Point mutations in a minibinder designed against a Treponema pallidum flagellar protein

The starting design was a 65-residue minibinder that laid one helix and one strand against a putative flagellar protein from Treponema pallidum. The structures and binding outcomes described here are in silico predictions, not measurements.

Target sequence, possibly a single domain of the protein: MRTHSAPRETQTRRTTRGIAQRESAHAVYAELGRLRALSADKQPVSVIITPLLQYPAADHALYEELVQKKEQLRRASLAWCAQHTAQELHMLGPEQLKIALRDALNTQLSLGRVTHVFLEEFIILF

Starting binder sequence: MSIKEIIYNLIEIYSELGDEDSVKALKKFVKEMAESTKDEKLKKALYQLLDYFDNGPYVAIPVNN

Backbone model:
Amino acid sequence: MRTHSAPRETQTRRTTRGIAQRESAHAVYAELGRLRALSADKQPVSVIITPLLQYPAADHALYEELVQKKEQLRRASLAWCAQHTAQELHMLGPEQLKIALRDALNTQLSLGRVTHVFLEEFIILF
Amino acid sequence: MSIKEIIYNLIEIYSELGDEDSVKALKKFVKEMAESTKDEKLKKALYQLLDYFDNGPYVAIPVNN
């Protein structure tokens, strides 16, 4: 794994925070995986996005819902990308993009809320 | 093979490498390809891909004409 999986070698970041924190107040659901999305452009632009969903670690009911709704959450992520042109996605910037995606995914959930979305990848191939 | 396909395949290879030496080799390969190609659009895309490898996770890479 490139520096993201329990990367033992060069400490690059976010994985250390997520993986090493079994006992933290938050957990990360990382099973959505890589998504190949298409933008709303007349000629659709490819977007590669890998969302990681942070949620309260003690919220076991939410965890089960995330597991059960994996494919639904993947489809919602693709649909969210398809509501925006590539320029709109680029101009949102990283922080607003993460917030907007979080809010979109939370509309799919009924047992709890994702508190934060991290992006392992966000690549616009324009 | 289109520029988009080239870039996507390199991203997939990058994602599957598990060790620092293999990642360094891939970066060197991509840099050499960027330096040697006469296709200016591919060259630009490969340099953007190198920037992503070093500074991700956010990048926009020009892959279309």

Binder residues P57 to N64 ran alongside the target strand from F122 to F126, joined to it by backbone hydrogen bonds. From the binder's first helix, K4 hydrogen-bonded to target S46, Y8 rested on R36 and I48, I11 contacted I123, E12 formed a salt bridge with R36, and S15 hydrogen-bonded to R34. Each mutant changed one binder residue and was compared with the working design, the best found up to that point.

The mutation P62->N, in the binder's strand, was computed to be favorable. Proline had packed against target F126, which asparagine only grazed, but binder N64 gained a hydrogen bond to the F126 backbone. Removing the rigid ring may have let the end of the strand settle against the target. This mutant became the working design.

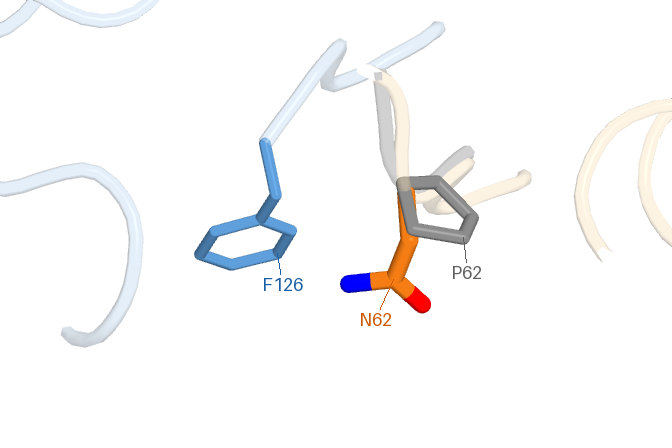
P62->N beside target F126, with the old side chain in gray, the new one in orange and target residues in blue. Dashes in these pictures mark polar contacts in a single prediction; the text goes by what most predictions agree on, which may be fewer bonds.

P57->R ranked far lower. In the loop leading into the strand, proline had lain against target L119 and E120. Arginine kept the backbone hydrogen bond to F122 but made neither of those contacts, and a new hydrogen bond from binder Y52 to target E121 did not compensate. A flexible side chain probably could not replace the compact ring, and P57 was retained.

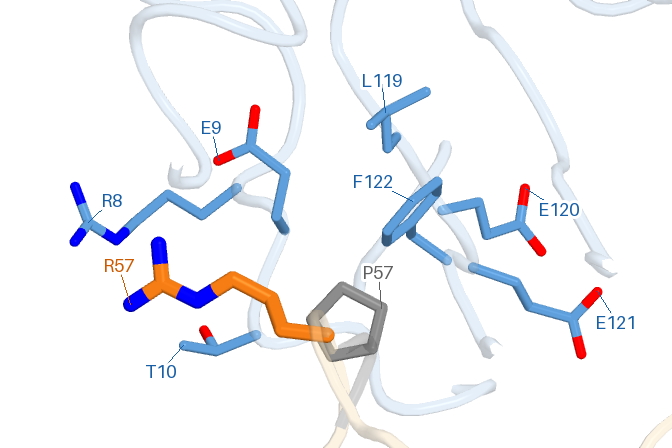
P57->R with nearby target residues, including L119, E120, E121 and F122.

V63->P, just past the strand, was computed to be strongly unfavorable. Valine had packed on target L125 and formed a backbone hydrogen bond with F126. Proline, which has no amide hydrogen to donate, did neither. Binder N64 lost its hydrogen bonds to F126 and K4 its bond to S46, while A60 and N62 gained contacts with target H90 and F126, respectively. The mutation was discarded.

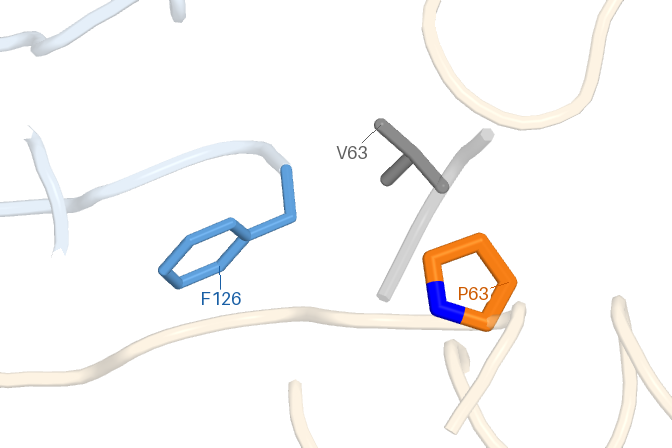
V63->P near target F126, with the old binder laid onto the new pose.

The V63->R mutant also ranked far lower. No reliable pose was obtained, so its contacts could not be read. A long, charged side chain was plausibly a poor substitute for valine against the hydrophobic target L125.

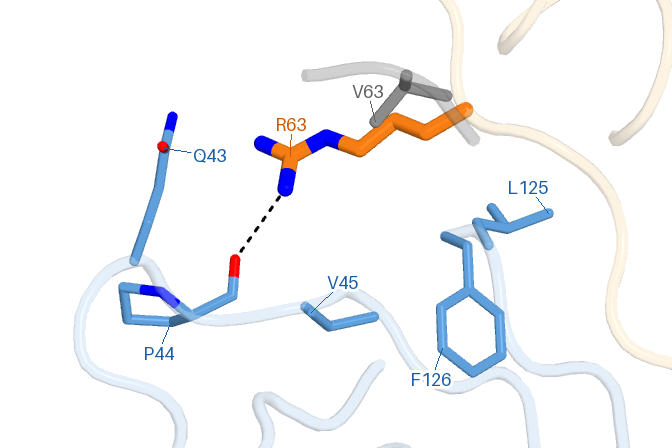
V63->R among target Q43, P44, V45, L125 and F126.

In the first helix, I7->F was computed to be highly unfavorable. Isoleucine had only brushed target L125, and phenylalanine found no consistent partner on the target. The K4 bond to target S46 and the V63 contact with L125 disappeared, although Y52 and N62 gained contacts. The larger ring may have disturbed how the helix sat beside the strand, and I7 was kept.

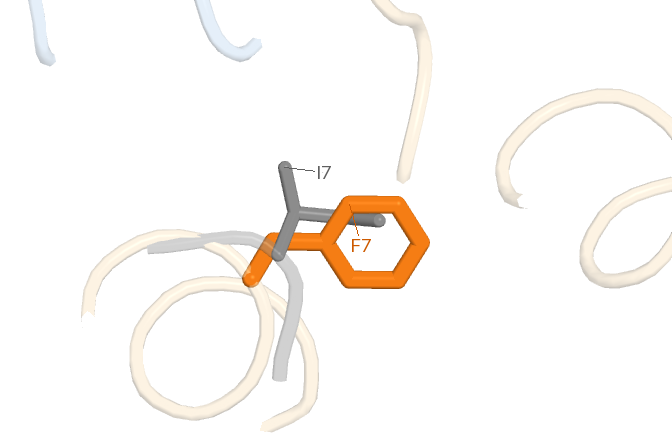
I7->F, with the old binder laid onto the new pose and no target residue close enough to be drawn.

With P57->Y, the design ranked much lower. Tyrosine kept the backbone bond to target F122 and the contact with L119, but touched target E9 in place of E120. Neighboring binder Y58 came off L119. New polar contacts from binder E12, Y52 and Y58 did not offset the change. Together with the arginine result, this suggested that proline's shape or backbone restraint helped position the entry to the strand.

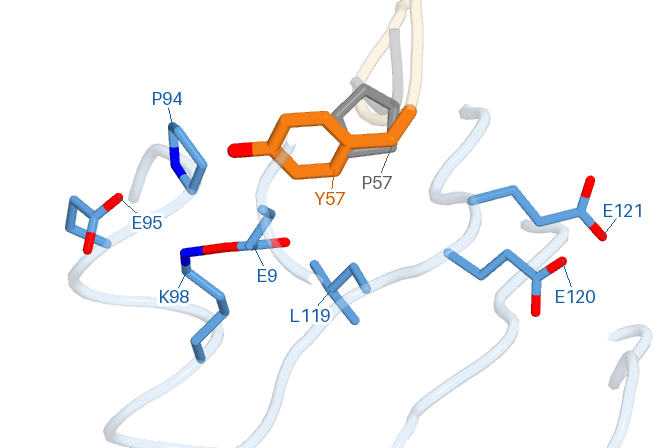
P57->Y with nearby target residues, including E9, L119, E120 and E121.

The charge reversal K4->E, in the first helix, ranked higher. Lysine had only hydrogen-bonded to target S46. Glutamate preserved that bond, added a salt bridge with R36 and packed against L125. The gain probably came from placing a negative charge beside the target's arginine, where a positive one had been. E4 joined N62 in the working design.

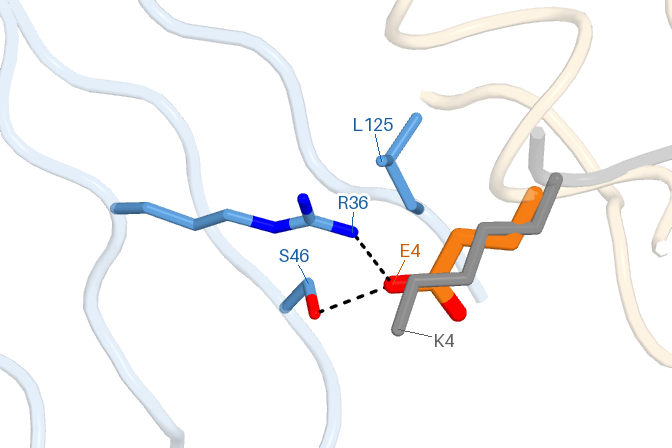
K4->E with target R36, S46 and L125.

N62->H left the ranking essentially unchanged. Histidine lay against target F126 more fully than asparagine had. Since proline had also made this contact, packing on F126 from this position appeared to matter little. The working design kept N62.

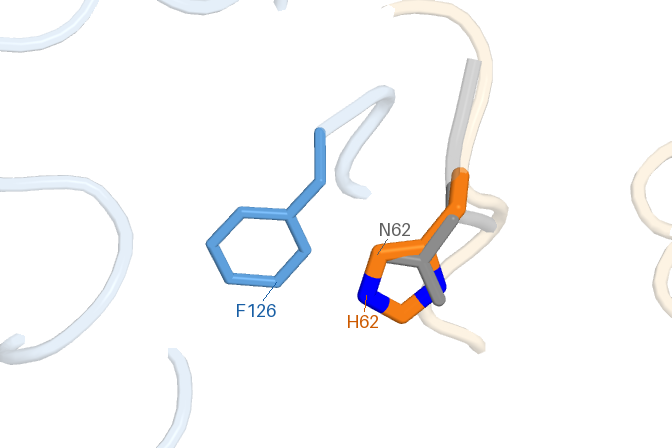
N62->H beside target F126.

V63->N was computed to be very unfavorable and yielded no dependable pose. Asparagine is close to valine in size but polar, so the result suggested that a side chain of modest size was not enough beside target L125. Valine stayed.

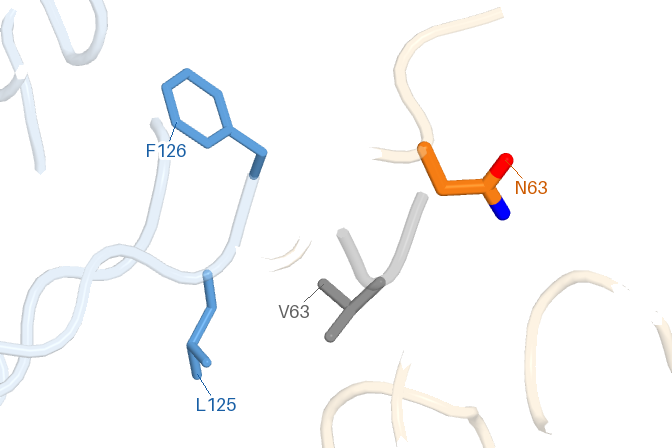
V63->N near target L125 and F126, with the mutant laid onto the earlier design's pose.

Shortening a strand residue with I61->V ranked far lower. Valine retained the backbone hydrogen bonds to target I124 and F126 and the contact with L125, but no longer reached I123. One methylene group thus appeared to matter for covering this hydrophobic surface, and I61 was retained.

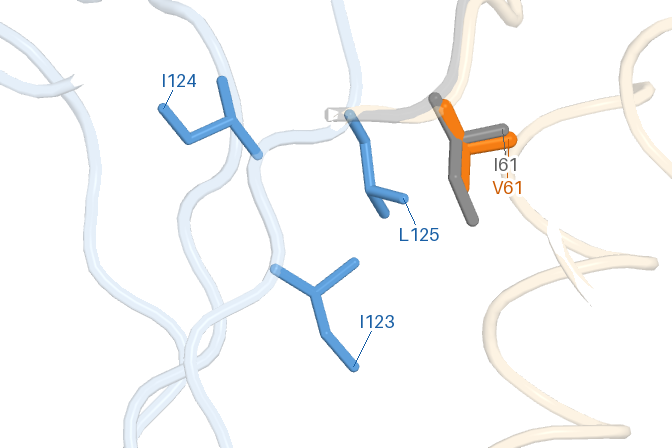
I61->V against target I123, I124 and L125.

E4->A was computed to be strongly unfavorable, and the mutant could not be placed on the target with confidence. Alanine cannot form glutamate's salt bridge with target R36 or its side-chain hydrogen bond to S46, and offers less surface to L125. This suggested that E4 contributed through its own interactions, beyond simply removing lysine's charge.

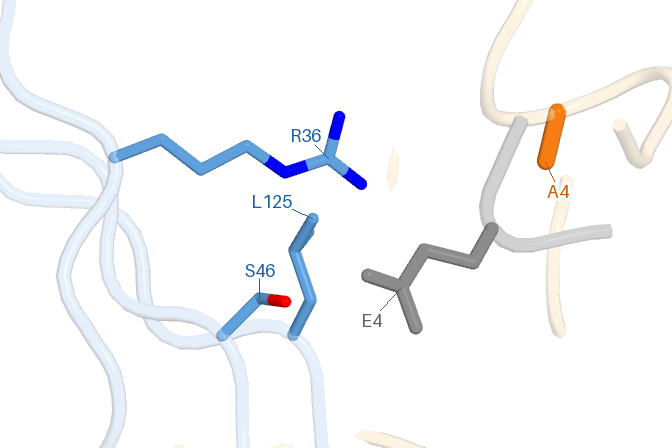
E4->A near target R36, S46 and L125, with the mutant laid onto the earlier design's pose.

One helical turn along, Y8->H ranked lower. Tyrosine had spanned target R34, R36 and I48, whereas histidine reached only the latter two. Binder P57 also lost contact with target L119. The larger aromatic ring probably covered the arginine side chains better, and it was kept.

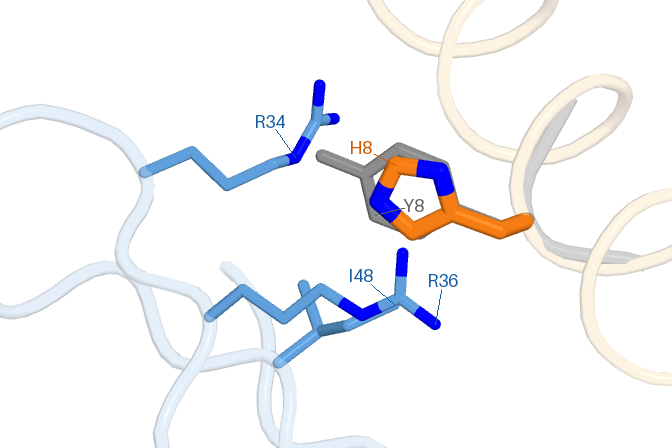
Y8->H with target R34, R36 and I48.

The V63->S mutant ranked far below the working design. Serine preserved the backbone pairing with target F126 and added a hydrogen bond to that residue's backbone, while binder N64 gained one to the backbone of L125. The packing on L125 was lost, however. Extra hydrogen bonds apparently could not replace this nonpolar contact, and the mutation was dropped.

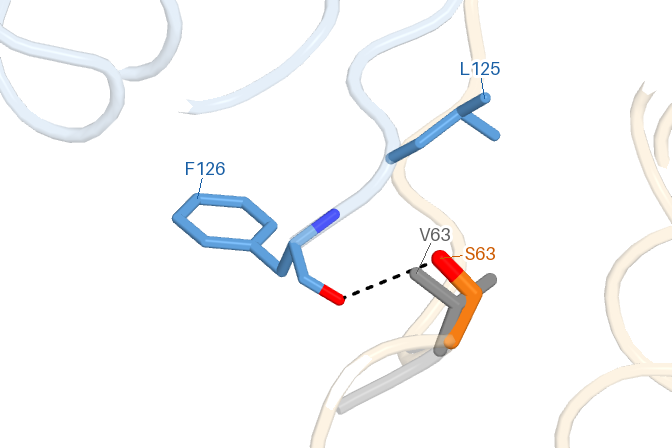
V63->S with target L125 and F126.

I7->F, repeated with E4 now present, was computed to be unfavorable, though less severely than before. Phenylalanine again gave up isoleucine's slight touch on target L125 and made no stable contact of its own. No other contacts changed, so the interface offered little explanation for the result. I7 remained.

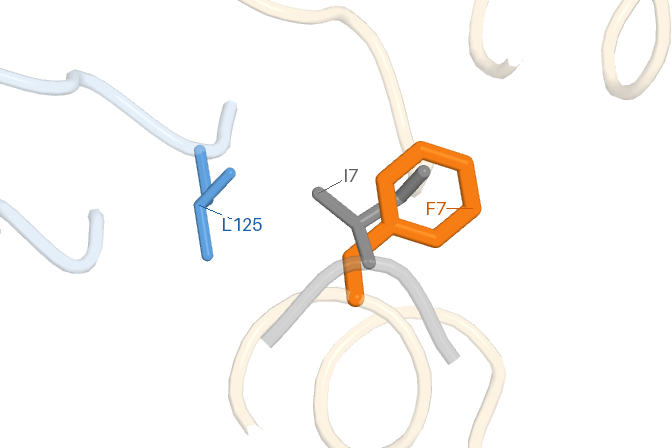
I7->F near target L125.

Within the strand, V59->A was computed to be favorable. Alanine kept both of valine's backbone hydrogen bonds, to target F122 and I124, as well as its packing on I123. The only contact change was that binder I61 no longer packed on L125, which did not explain the gain. A smaller side chain may have eased crowding around I123. A59 was carried into the working design.

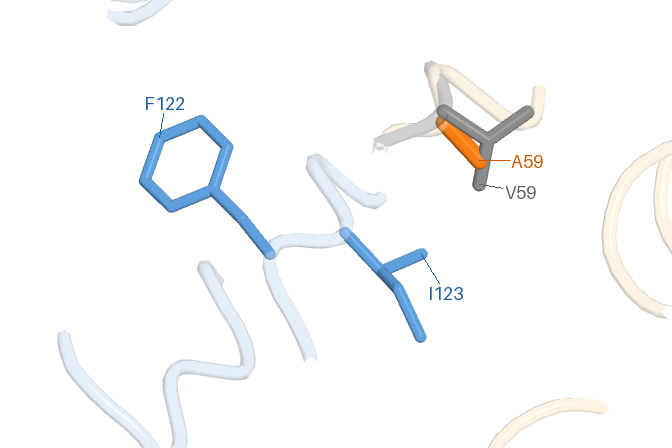
V59->A with target F122 and I123.

When V63->P was tested again on this background, it ranked lower. Proline once more lost the L125 packing and the backbone bond to target F126, and the binder shifted its pose. N64 lost its backbone pairing and packing with F126, while I61 regained L125 and N62 packed on F126. The end of the paired segment again appeared to depend on valine, which was retained.

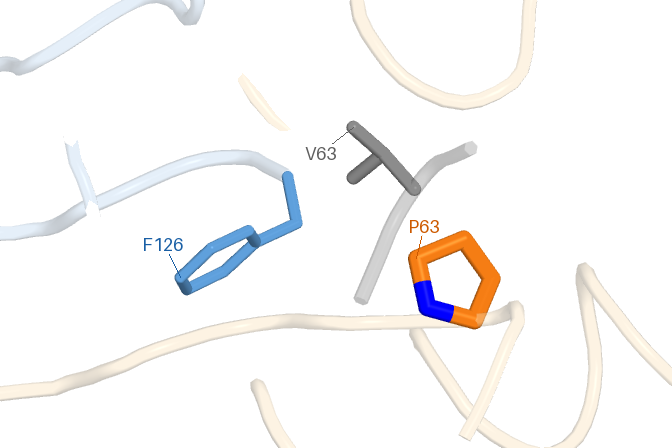
V63->P near target F126, with the old binder laid onto the new pose.

The best design overall carried K4->E, V59->A and P62->N. It ranked far higher than the starting design, and its interface was predicted with confidence.

Final binder sequence: MSIEEIIYNLIEIYSELGDEDSVKALKKFVKEMAESTKDEKLKKALYQLLDYFDNGPYAAINVNN

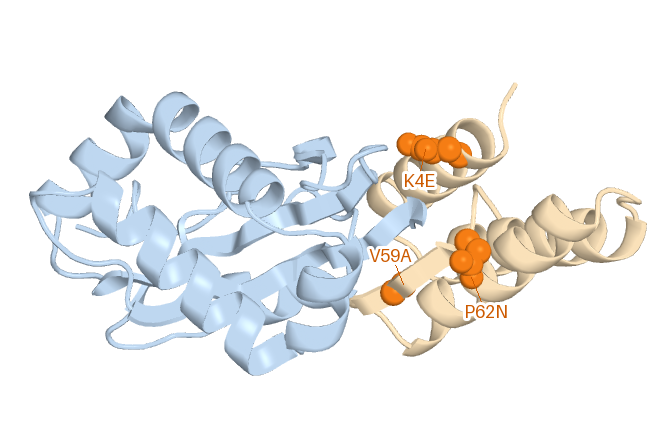
The final complex, with the target in pale blue, the binder in pale orange and side chains that differ from the start as orange spheres.

The predictions favored a binder that paired its backbone with target F122 to F126 and covered I123 and L125 with closely fitted nonpolar side chains. On the binder, this meant proline at 57, alanine in preference to valine at 59, isoleucine at 61 and valine at 63. Position 62 did better with asparagine than with proline and accepted histidine about equally. Binder I11, Y52, Y58, A60 and N64 also packed on the target, and S15 hydrogen-bonded to R34, but these positions were not varied.

On the helix, the predictions favored glutamate at 4, to engage target R36 and S46, and tyrosine at 8, to span R34, R36 and I48. They argued against lysine or alanine at 4, phenylalanine at 7, histidine at 8, arginine or tyrosine at 57, and valine at 61. Above all, they favored keeping proline and polar or charged residues out of position 63.